# Reading a binder interface, one variant at a time

The target is a translational machinery protein from Bacteroidota, and the sequence shown may be only one of its domains. The binder is a small helical protein of 91 residues. Every structure and every binding outcome described here is a computer prediction; none has been measured in a laboratory.

Target sequence: MMKVINKPDDLRLFCNQTKQPMKYQNKKVAGVWIDHDHAYIIRSSDYKSNGLFEIQEKIKADHHPEHSGSEHTFHQKQAQEQHKFFSALTSHLNQADALYIFGPGKAQEQLRNYLIEDKQYKNKEIVTGTAQHQTPNQLIAQVREHFYHN

Starting binder sequence: MTEREEYIEGIKELLEQIEWYINYIRAKVYNFLFFLEDAEKEYKKHPEMSEALKKLYEKKEKKLEEEVSWALNKIAEILEVIAQVLKILAQ

In silico complex, binder last:
């Protein structure tokens, strides 16, 4: 169906009809897949939302075996290990203006809660999501879909 | 703002929209190519799953065709409108 343009208002209406959300077009973006043991940093090399998304970094949590001691010290060690793990992620995420943090469990919400306490993350957009068991290529595709459709 | 200036601003916006639709196509094609890579690995590990993988491939290919066709149609509509506006500006 041909649209006929006779005056500037015709063009403005057409532009509105064909416009898509471009929320991330001028933002630096990164995705994070995370569970209790691993985090994958998924972004383009220049942080562009229309760039080639890849797994840029893989970060493993350092877990100590619990051999003896009280349940009291076990919970304290888990909290310290999680804090260390999340702390290691902050340097890899700091350059992004928008983050998509997703995973199969609750680690994505825990990381979000950790990051929002940091002044460097005060003005960043952080969106969380869920993921099932997925291949690395499926994780990359989910990040690409998030930043290009929103 | 003059009518000429309004036409020029509209063309600039439509060119940005074309870029968006092209990048949308690229994203969908990369998603499909990554799926093909995974499917090859799955087939090598489990050749008995070849019929299930074939059906999944056909579903993914059909969705890709629909998504790419939608975006290409939008680009074509935008290009036709740009051509009309350029003719107006050439008067």
């Amino acid at each position: 169906m041909m649209k006929v343009i006779n005056k500037p208002d015709d063009l403005r209406l057409f532009c509105n009809q064909t416009k898509q959300p471009m929320k991330y077009q001028n933002k630096k973006v990164a995705g994070v897949w995370i569970d209790h043991d691993h985090a994958y940093i998924i972004r383009s090399s220049d942080y562009k939302s229309n760039g080639l998304f890849e797994i840029q970094e893989k970060i493993k949590a350092d877990h100590h075996p619990e051999h003896s001691g009280s349940e009291h010290t076990f919970h304290q060690k888990q909290a310290q290990e999680q804090h260390k793990f999340f702390s290691a992620l902050t340097s890899h995420l700091n350059q992004a203006d928008a983050l998509y943090i997703f995973g199969p469990g609750k680690a994505q919400e825990q990381l979000r809660n950790y990051l929002i306490e940091d002044k460097q993350y005060k003005n960043k957009e952080i969106v969380t999501g869920t993921a099932q068991h997925q291949t690395p290529n499926q994780l990359i595709a989910q990040v690409r879909e998030h930043f290009y459709h929103n | 703002m003059t009518e000429r200036e309004e036409y020029i601003e509209g063309i600039k916006e439509l060119l940005e929209q074309i870029e968006w639709y092209i990048n949308y196509i690229r994203a969908k094609v990369y998603n499909f190519l990554f799926f093909l890579e995974d499917a090859e690995k799955e087939y090598k590990k489990h050749p008995e799953m070849s019929e299930a993988l074939k059906k999944l491939y056909e579903k993914k290919e059909k969705k890709l065709e629909e998504e790419v066709s939608w975006a290409l149609n939008k680009i074509a509509e935008i290009l036709e409108v740009i051509a009309q506006v350029l003719k107006i500006l050439a008067q």

## The starting design and how it sits

Two binder helices do the work. Helix 1 runs along the target from Pro8, past Cys15, Thr18 and Met22, to the target helix containing Asn137, Ala141, Arg144 and Tyr148. On it, the binder's Gln17 hydrogen-bonds around Thr18, Trp20 lies against Met22 and Tyr148, and Asn31 reaches Arg144. Helix 2 supplies a mostly nonpolar edge: Ile78, Val81, Val85 and Ile88 lie near the target's Ile5, Leu11 and Phe14.

## Helix 1, from Gln17 to Asp38

What happens with tyrosine in place of Gln17, methionine in place of Asn31 and tyrosine in place of Trp70? This variant comes out behind in the prediction. Gln17 hydrogen-bonded to the target's Thr18 and to the backbone of Cys15 and Lys19; Tyr17 touches more residues but makes none of those bonds. Met31 still touches Ala141 but loses the hydrogen bond to Arg144, probably a cost, since its side chain is nonpolar. Tyr70 has no lasting contact. The starting design stays the best design so far.

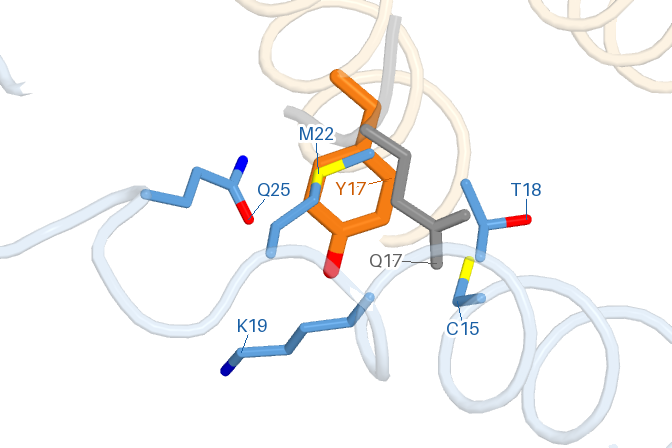
Tyrosine in place of Gln17, with the old side chain in gray, the new one in orange and the target's Cys15, Thr18, Lys19, Met22 and Gln25 in blue. Throughout, dashed lines are the polar contacts of just the one model drawn; some don't hold up in repeat predictions, and the text doesn't count them.

Now try leucine in place of Tyr30 and alanine in place of Phe34: does trimming two aromatic rings help or hurt? The variant is a better predicted binder, and both mutations are carried forward. Leu30 keeps Tyr30's contact with the target's Leu52 and adds one with Arg144. Ala34 keeps only the contact with Asn137, giving up Ile140 and a backbone hydrogen bond. Fewer contacts at 34 do not explain a gain, and the two mutations were not separated.

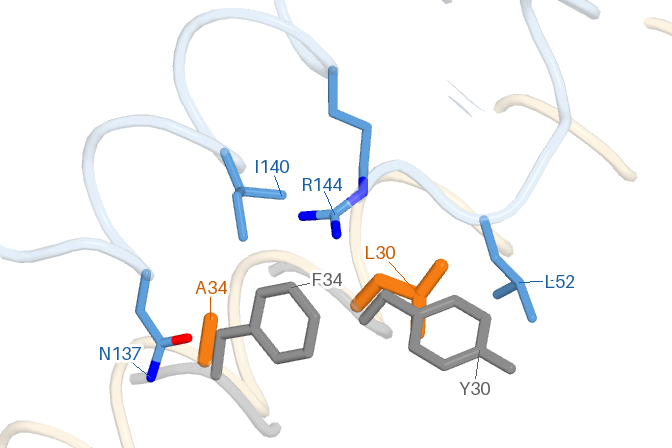
Alanine in place of Phe34 and leucine in place of Tyr30, near the target's Leu52, Asn137, Ile140 and Arg144.

What if isoleucine replaces Val29, asparagine replaces Asp38 and tyrosine replaces Trp70? The prediction calls the combination harmful, so it is set aside. Residue 29 has no steady target contact either way. Asp38, near the end of helix 1, hydrogen-bonded to the target's Thr135 and Asn137; Asn38 merely rests against Gln138. That loss may contribute, but Gln17 and Trp20 lose contacts too.

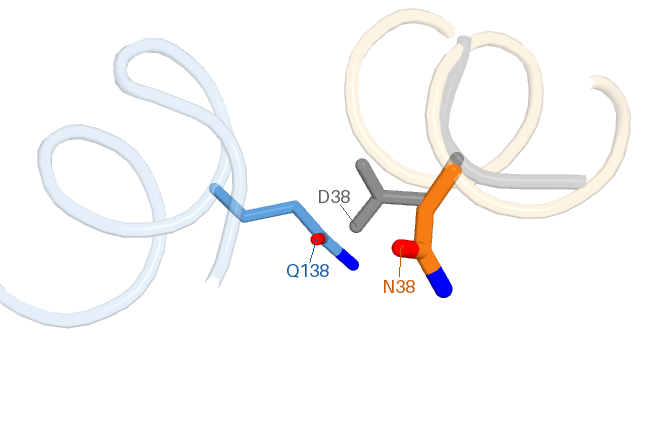
Asparagine in place of Asp38 beside the target's Gln138, with the old binder superimposed on the new pose.

How would glutamine in place of Leu14, glutamine in place of Tyr24 and serine in place of Asp38 fare? The variant is predicted to be severely damaging and is dropped. Gln14 still touches the target's Phe14 and Cys15 and even gains a hydrogen bond to Thr18. Gln24 has only a glancing contact with Tyr148, where Tyr24 lay firmly against it. Polar side chains are probably a poorer match for these aromatic neighbors, though Ser38 also loses the bonds to Thr135 and Asn137.

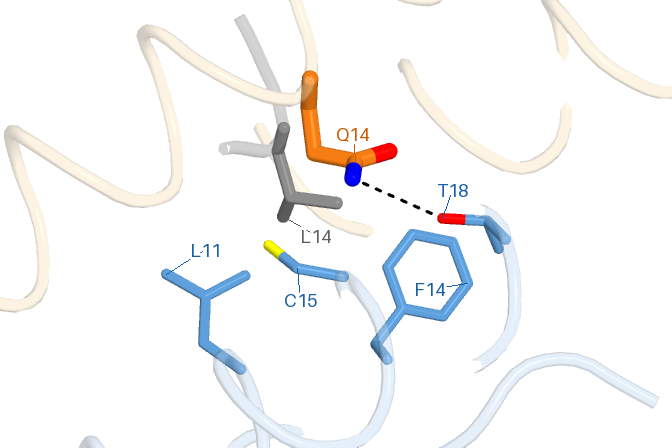
Glutamine in place of Leu14, near the target's Leu11, Phe14, Cys15 and Thr18.

Could a charge serve at 17? Consider arginine in place of Gln17, with asparagine in place of Asp38 and tyrosine in place of Trp70. This is a poorer predicted binder, and the best design so far is unchanged. Arg17 keeps hydrogen bonds to Thr18 and to the backbone of Cys15, but no longer touches Met22. Its positive charge beside the target's Lys19 is a possible reason. Tyr70 and Asn38 both hydrogen-bond to the target, at Gln20 and Gln138, without rescuing the variant.

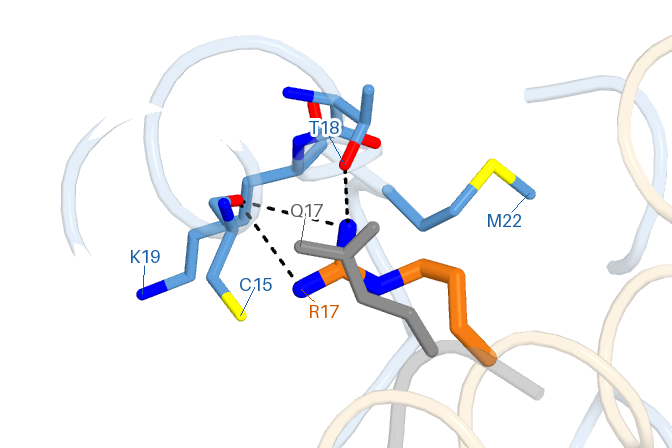
Arginine in place of Gln17, near the target's Cys15, Thr18, Lys19 and Met22.

## The Asn50 loop and the edge of helix 2

What do phenylalanine in place of Tyr21, tyrosine in place of Arg26 and valine in place of Leu30 do together? They give a predicted loss. Phe21 still touches the target's Gln20 but lacks the hydroxyl that let Tyr21 hydrogen-bond there and to the backbone of Thr18. Arg26 had bonded to the backbone of Asn50 and Gly51; Tyr26 only grazes that loop, which may be the larger cost. Val30, shorter than leucine, no longer reaches Leu52. The variant is not kept.

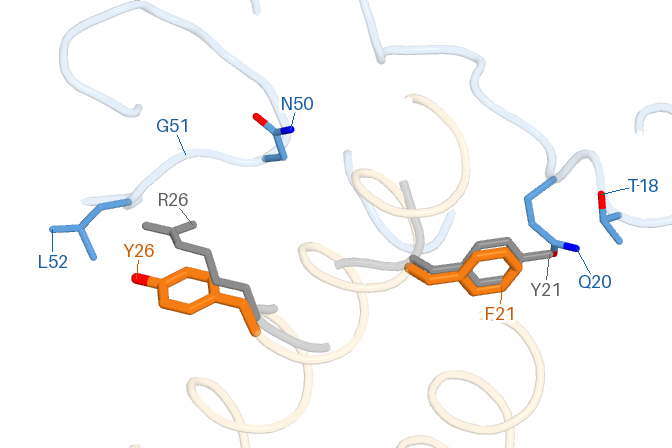
Phenylalanine in place of Tyr21 and tyrosine in place of Arg26, near the target's Thr18, Gln20, Asn50, Gly51 and Leu52.

Is extra charge welcome, with aspartate in place of Asn23, lysine in place of Ile78 and lysine in place of Glu80? The variant comes out behind in the prediction and goes no further. Asp23 actually hydrogen-bonds to the target's Asn50 and touches Tyr148. On helix 2, however, Lys78 gains a bond to Thr18 but gives up Ile78's contact with Phe14. Putting a charge where a nonpolar side chain met an aromatic ring is a likely reason. Lys80 also loosens its hold on Met2.

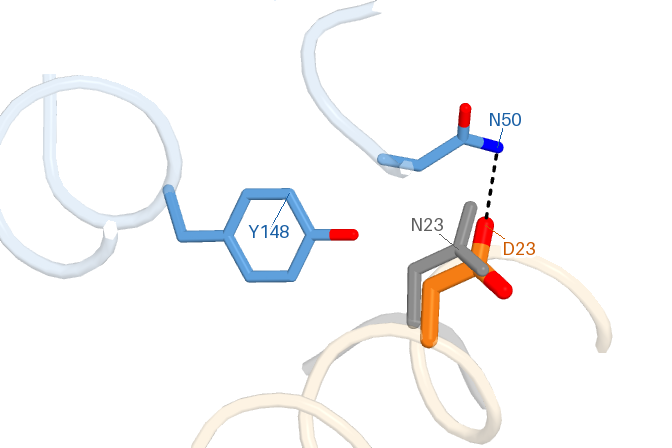
Aspartate in place of Asn23, near the target's Asn50 and Tyr148.

## The face around Arg144

What follows from lysine in place of Glu3, aspartate in place of Asn31 and lysine in place of Ala34? A large predicted loss, so the best design so far stands. Lys3 still touches the target's Pro8. Asp31 even forms a salt bridge with Arg144, replacing Asn31's hydrogen bonds to Arg144 and Glu145. Lys34, though, brings a positive charge close to Arg144, and that repulsion probably hurts.

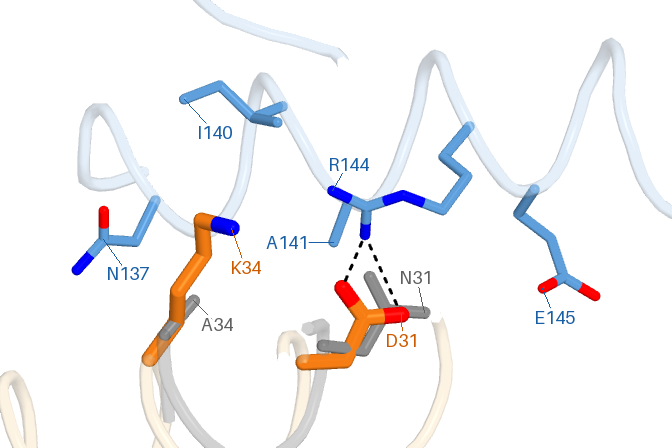
Aspartate in place of Asn31 and lysine in place of Ala34, near the target's Asn137, Ile140, Ala141, Arg144 and Glu145.

And leucine in place of Tyr21, isoleucine in place of Ala27 and asparagine in place of Ala34? The set is predicted to be damaging and is discarded. Ile27 adds contact with the target's Tyr148, and Asn34 adds hydrogen bonds to Asn137 and Arg144. Leu21, by contrast, has no steady contact at all; without an aromatic ring, it probably cannot fill Tyr21's place beside Gln20.

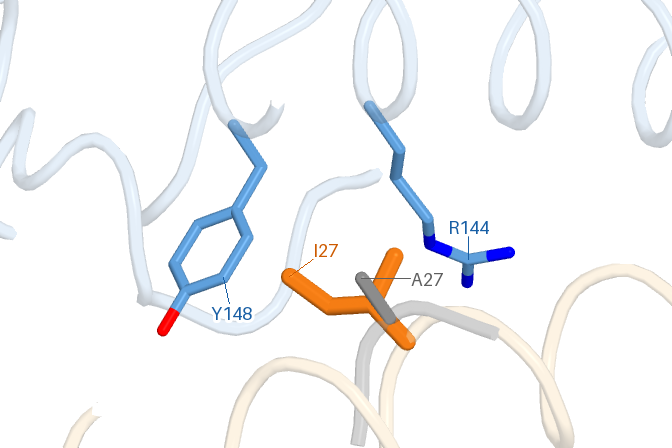
Isoleucine in place of Ala27, near the target's Arg144 and Tyr148.

Does a larger nonpolar residue at 34 pay off, with glutamate in place of Leu33 and leucine in place of Ala34? The pair is predicted to be tolerated, with essentially no change, and is not carried forward. Leu34 reaches the target's Ile140 and Ala141 as well as Asn137. Residue 33 touches nothing steadily before or after. Gln17 and Trp20 each lose a hydrogen bond to the target's backbone, which may offset the new contacts.

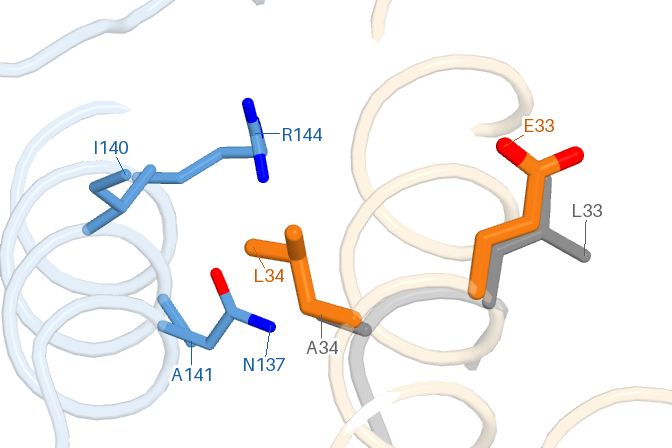
Leucine in place of Ala34 and glutamate in place of Leu33, near the target's Asn137, Ile140, Ala141 and Arg144.

With Arg144 so close, would glutamate in place of Leu30 suit, alongside leucine in place of Ala39 and arginine in place of Glu65? This variant falls far behind in the prediction and is rejected. Glu30 does make a salt bridge with the target's Arg144, but loses Leu52. A charged side chain is probably a poor partner for that nonpolar neighbor. Positions 39 and 65 have no steady target contact, so their share is unclear.

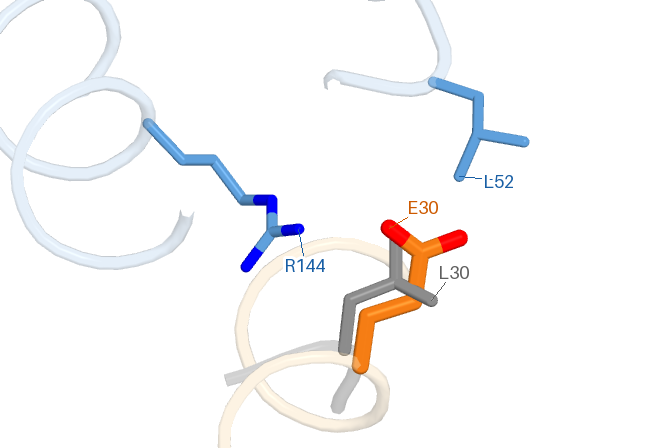
Glutamate in place of Leu30, near the target's Leu52 and Arg144.

What about aspartate in place of Glu16, arginine in place of Asn31 and leucine in place of Ile78? The outcome is a much poorer predicted binder, and nothing is kept. Arg31 forms a salt bridge with the target's Glu145 but loses Asn31's hydrogen bond to Arg144; adding positive charge near that arginine is a plausible reason. Leu78 keeps Ile78's contacts, while Asp16 loses Glu16's faint touch on Met22 and Gln25.

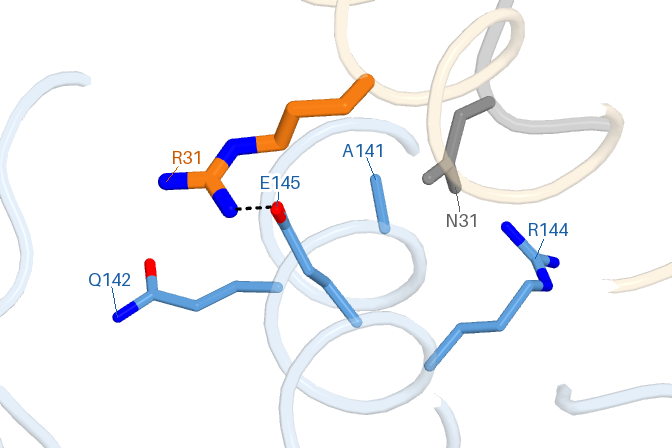
Arginine in place of Asn31, near the target's Ala141, Gln142, Arg144 and Glu145.

## The start of helix 1 and the Gln25 edge

Can the periphery absorb aspartate in place of Glu6, glycine in place of Ala27 and phenylalanine in place of Glu77? It can: the variant is predicted to be harmless, level with the best design so far, which is retained. Asp6 still touches the target's Pro8 but loses a salt bridge with Arg12, perhaps because it is shorter. Gly27 has little contact left, whereas Phe77 keeps Phe14 and adds Met1.

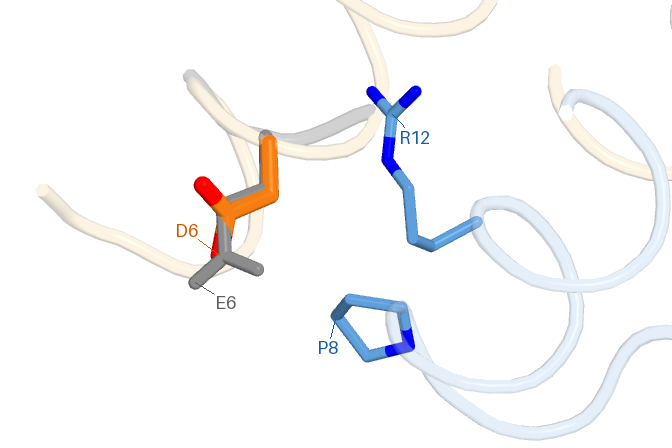
Aspartate in place of Glu6, near the target's Pro8 and Arg12.

What of serine in place of Glu16 with aspartate in place of Glu80? Again the prediction shows practically no difference, and the design is left as it was. Ser16 brushes the target's Met22 and Gln25 much as Glu16 did. Asp80, one carbon shorter than glutamate, gives up Met2 for a slight contact with Lys3.

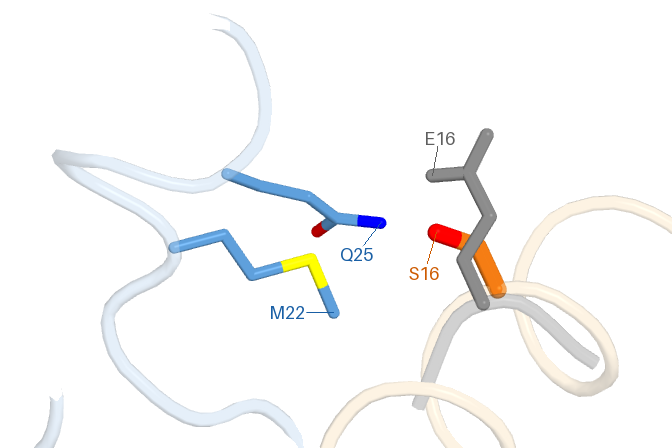
Serine in place of Glu16, near the target's Met22 and Gln25.

Next, serine in place of Glu16 returns, joined by phenylalanine in place of Tyr21 and valine in place of Ala34: does the company matter? This variant comes out ahead in the prediction, and all its mutations are carried forward. Val34 touches the target's Asn137, Gln138 and Ala141, where Ala34 met only Asn137; its larger nonpolar side chain likely helps. Ser16 now hydrogen-bonds to Gln25, Phe21 rests against Met22, and Trp20 shifts toward Pro21 and Gln25. Which mutation matters most remains unresolved.

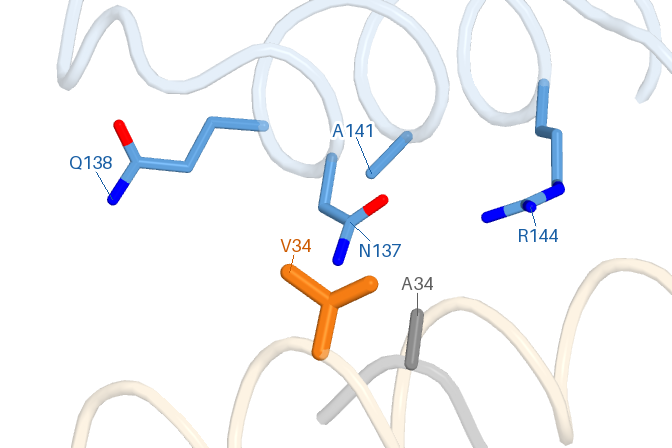
Valine in place of Ala34, near the target's Asn137, Gln138, Ala141 and Arg144.

Would aspartate in place of Glu13 and leucine in place of Glu77 be a quiet adjustment? No: the pair is predicted to be strongly damaging and is turned down. Yet Asp13 keeps both the contact with the target's Cys15 and the salt bridge with Lys19, and Leu77 adds Met1 to Phe14. The local contacts do not explain the drop. Elsewhere, Ser16 and Glu19 lose their hydrogen bonds to Gln25 and Asn50.

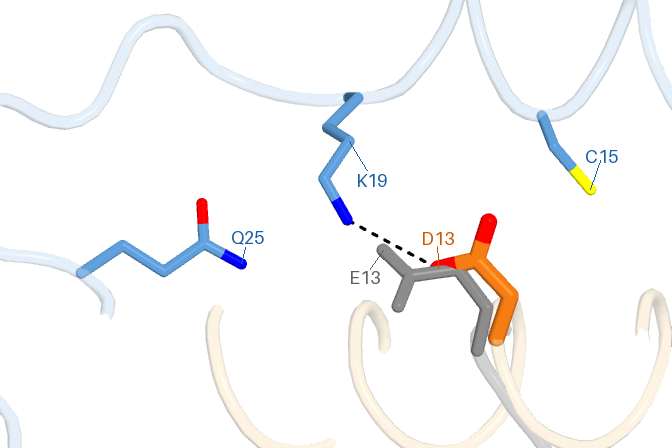
Aspartate in place of Glu13, near the target's Cys15, Lys19 and Gln25.

Finally, what if glutamate replaces Ser16 and tyrosine replaces Leu30, restoring two starting residues? The variant is far behind in the prediction, so the best design so far remains. Tyr30 regains the target's Leu52 while keeping Arg144, but Glu16 loses the hydrogen bond to Gln25. Trp20 also leaves Pro21, Gln25 and Tyr148, a broad loss that may account for the result, though neither mutation is isolated.

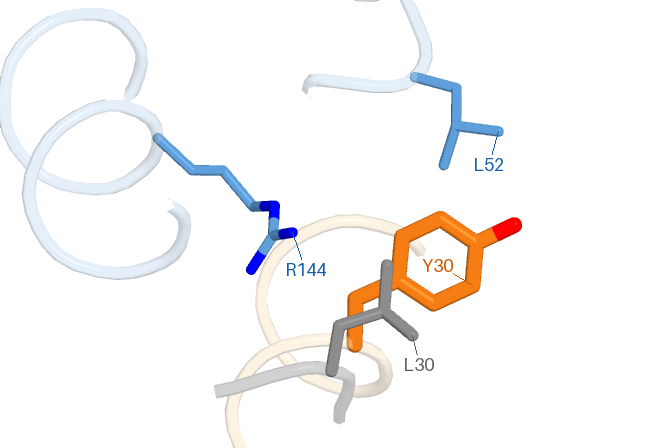
Tyrosine in place of Leu30, near the target's Leu52 and Arg144.

The overall best is therefore the variant with Ser16, Phe21, Leu30 and Val34, predicted to be a far better binder than the starting design.

Final binder sequence: MTEREEYIEGIKELLSQIEWFINYIRAKVLNFLVFLEDAEKEYKKHPEMSEALKKLYEKKEKKLEEEVSWALNKIAEILEVIAQVLKILAQ

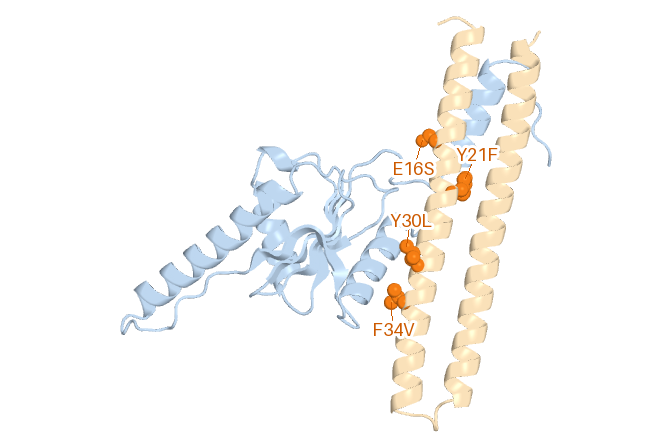
The whole final complex, with the target in pale blue, the binder in pale orange and the side chains that differ from the start as orange spheres.

## What this target wants from a binder

The predictions favor a mostly nonpolar helix 2 edge, with Ile78, Val81, Val85 and Ile88 facing the target's Ile5, Leu11 and Phe14. Lysine at 78 appears only in a losing set.

On helix 1, they favor keeping Gln17 for its hydrogen bonds around Thr18, and Asn31 beside Arg144. Every replacement tried at either position came in a losing combination, even when it formed a new salt bridge. Asp38 follows the same pattern, though its partners shift. Trp20 and Tyr24 offer aromatic surface near Tyr148, and Arg26 holds the Asn50 loop.

At 34, a compact nonpolar residue looks best: alanine and valine appear in winning sets, leucine in a level one, and lysine and asparagine in losing ones. At 30, leucine is favored over valine, glutamate and tyrosine. Phenylalanine at 21 and serine at 16 belong to the best design, but their separate value is unproven, since each also appears in a set that brought no gain.

What to avoid is added positive charge near Arg144, and trust in a single new contact: several variants gain a salt bridge or hydrogen bond and still come out behind in the prediction. Because mutations were nearly always tested together, these are leanings to test one at a time, not rules.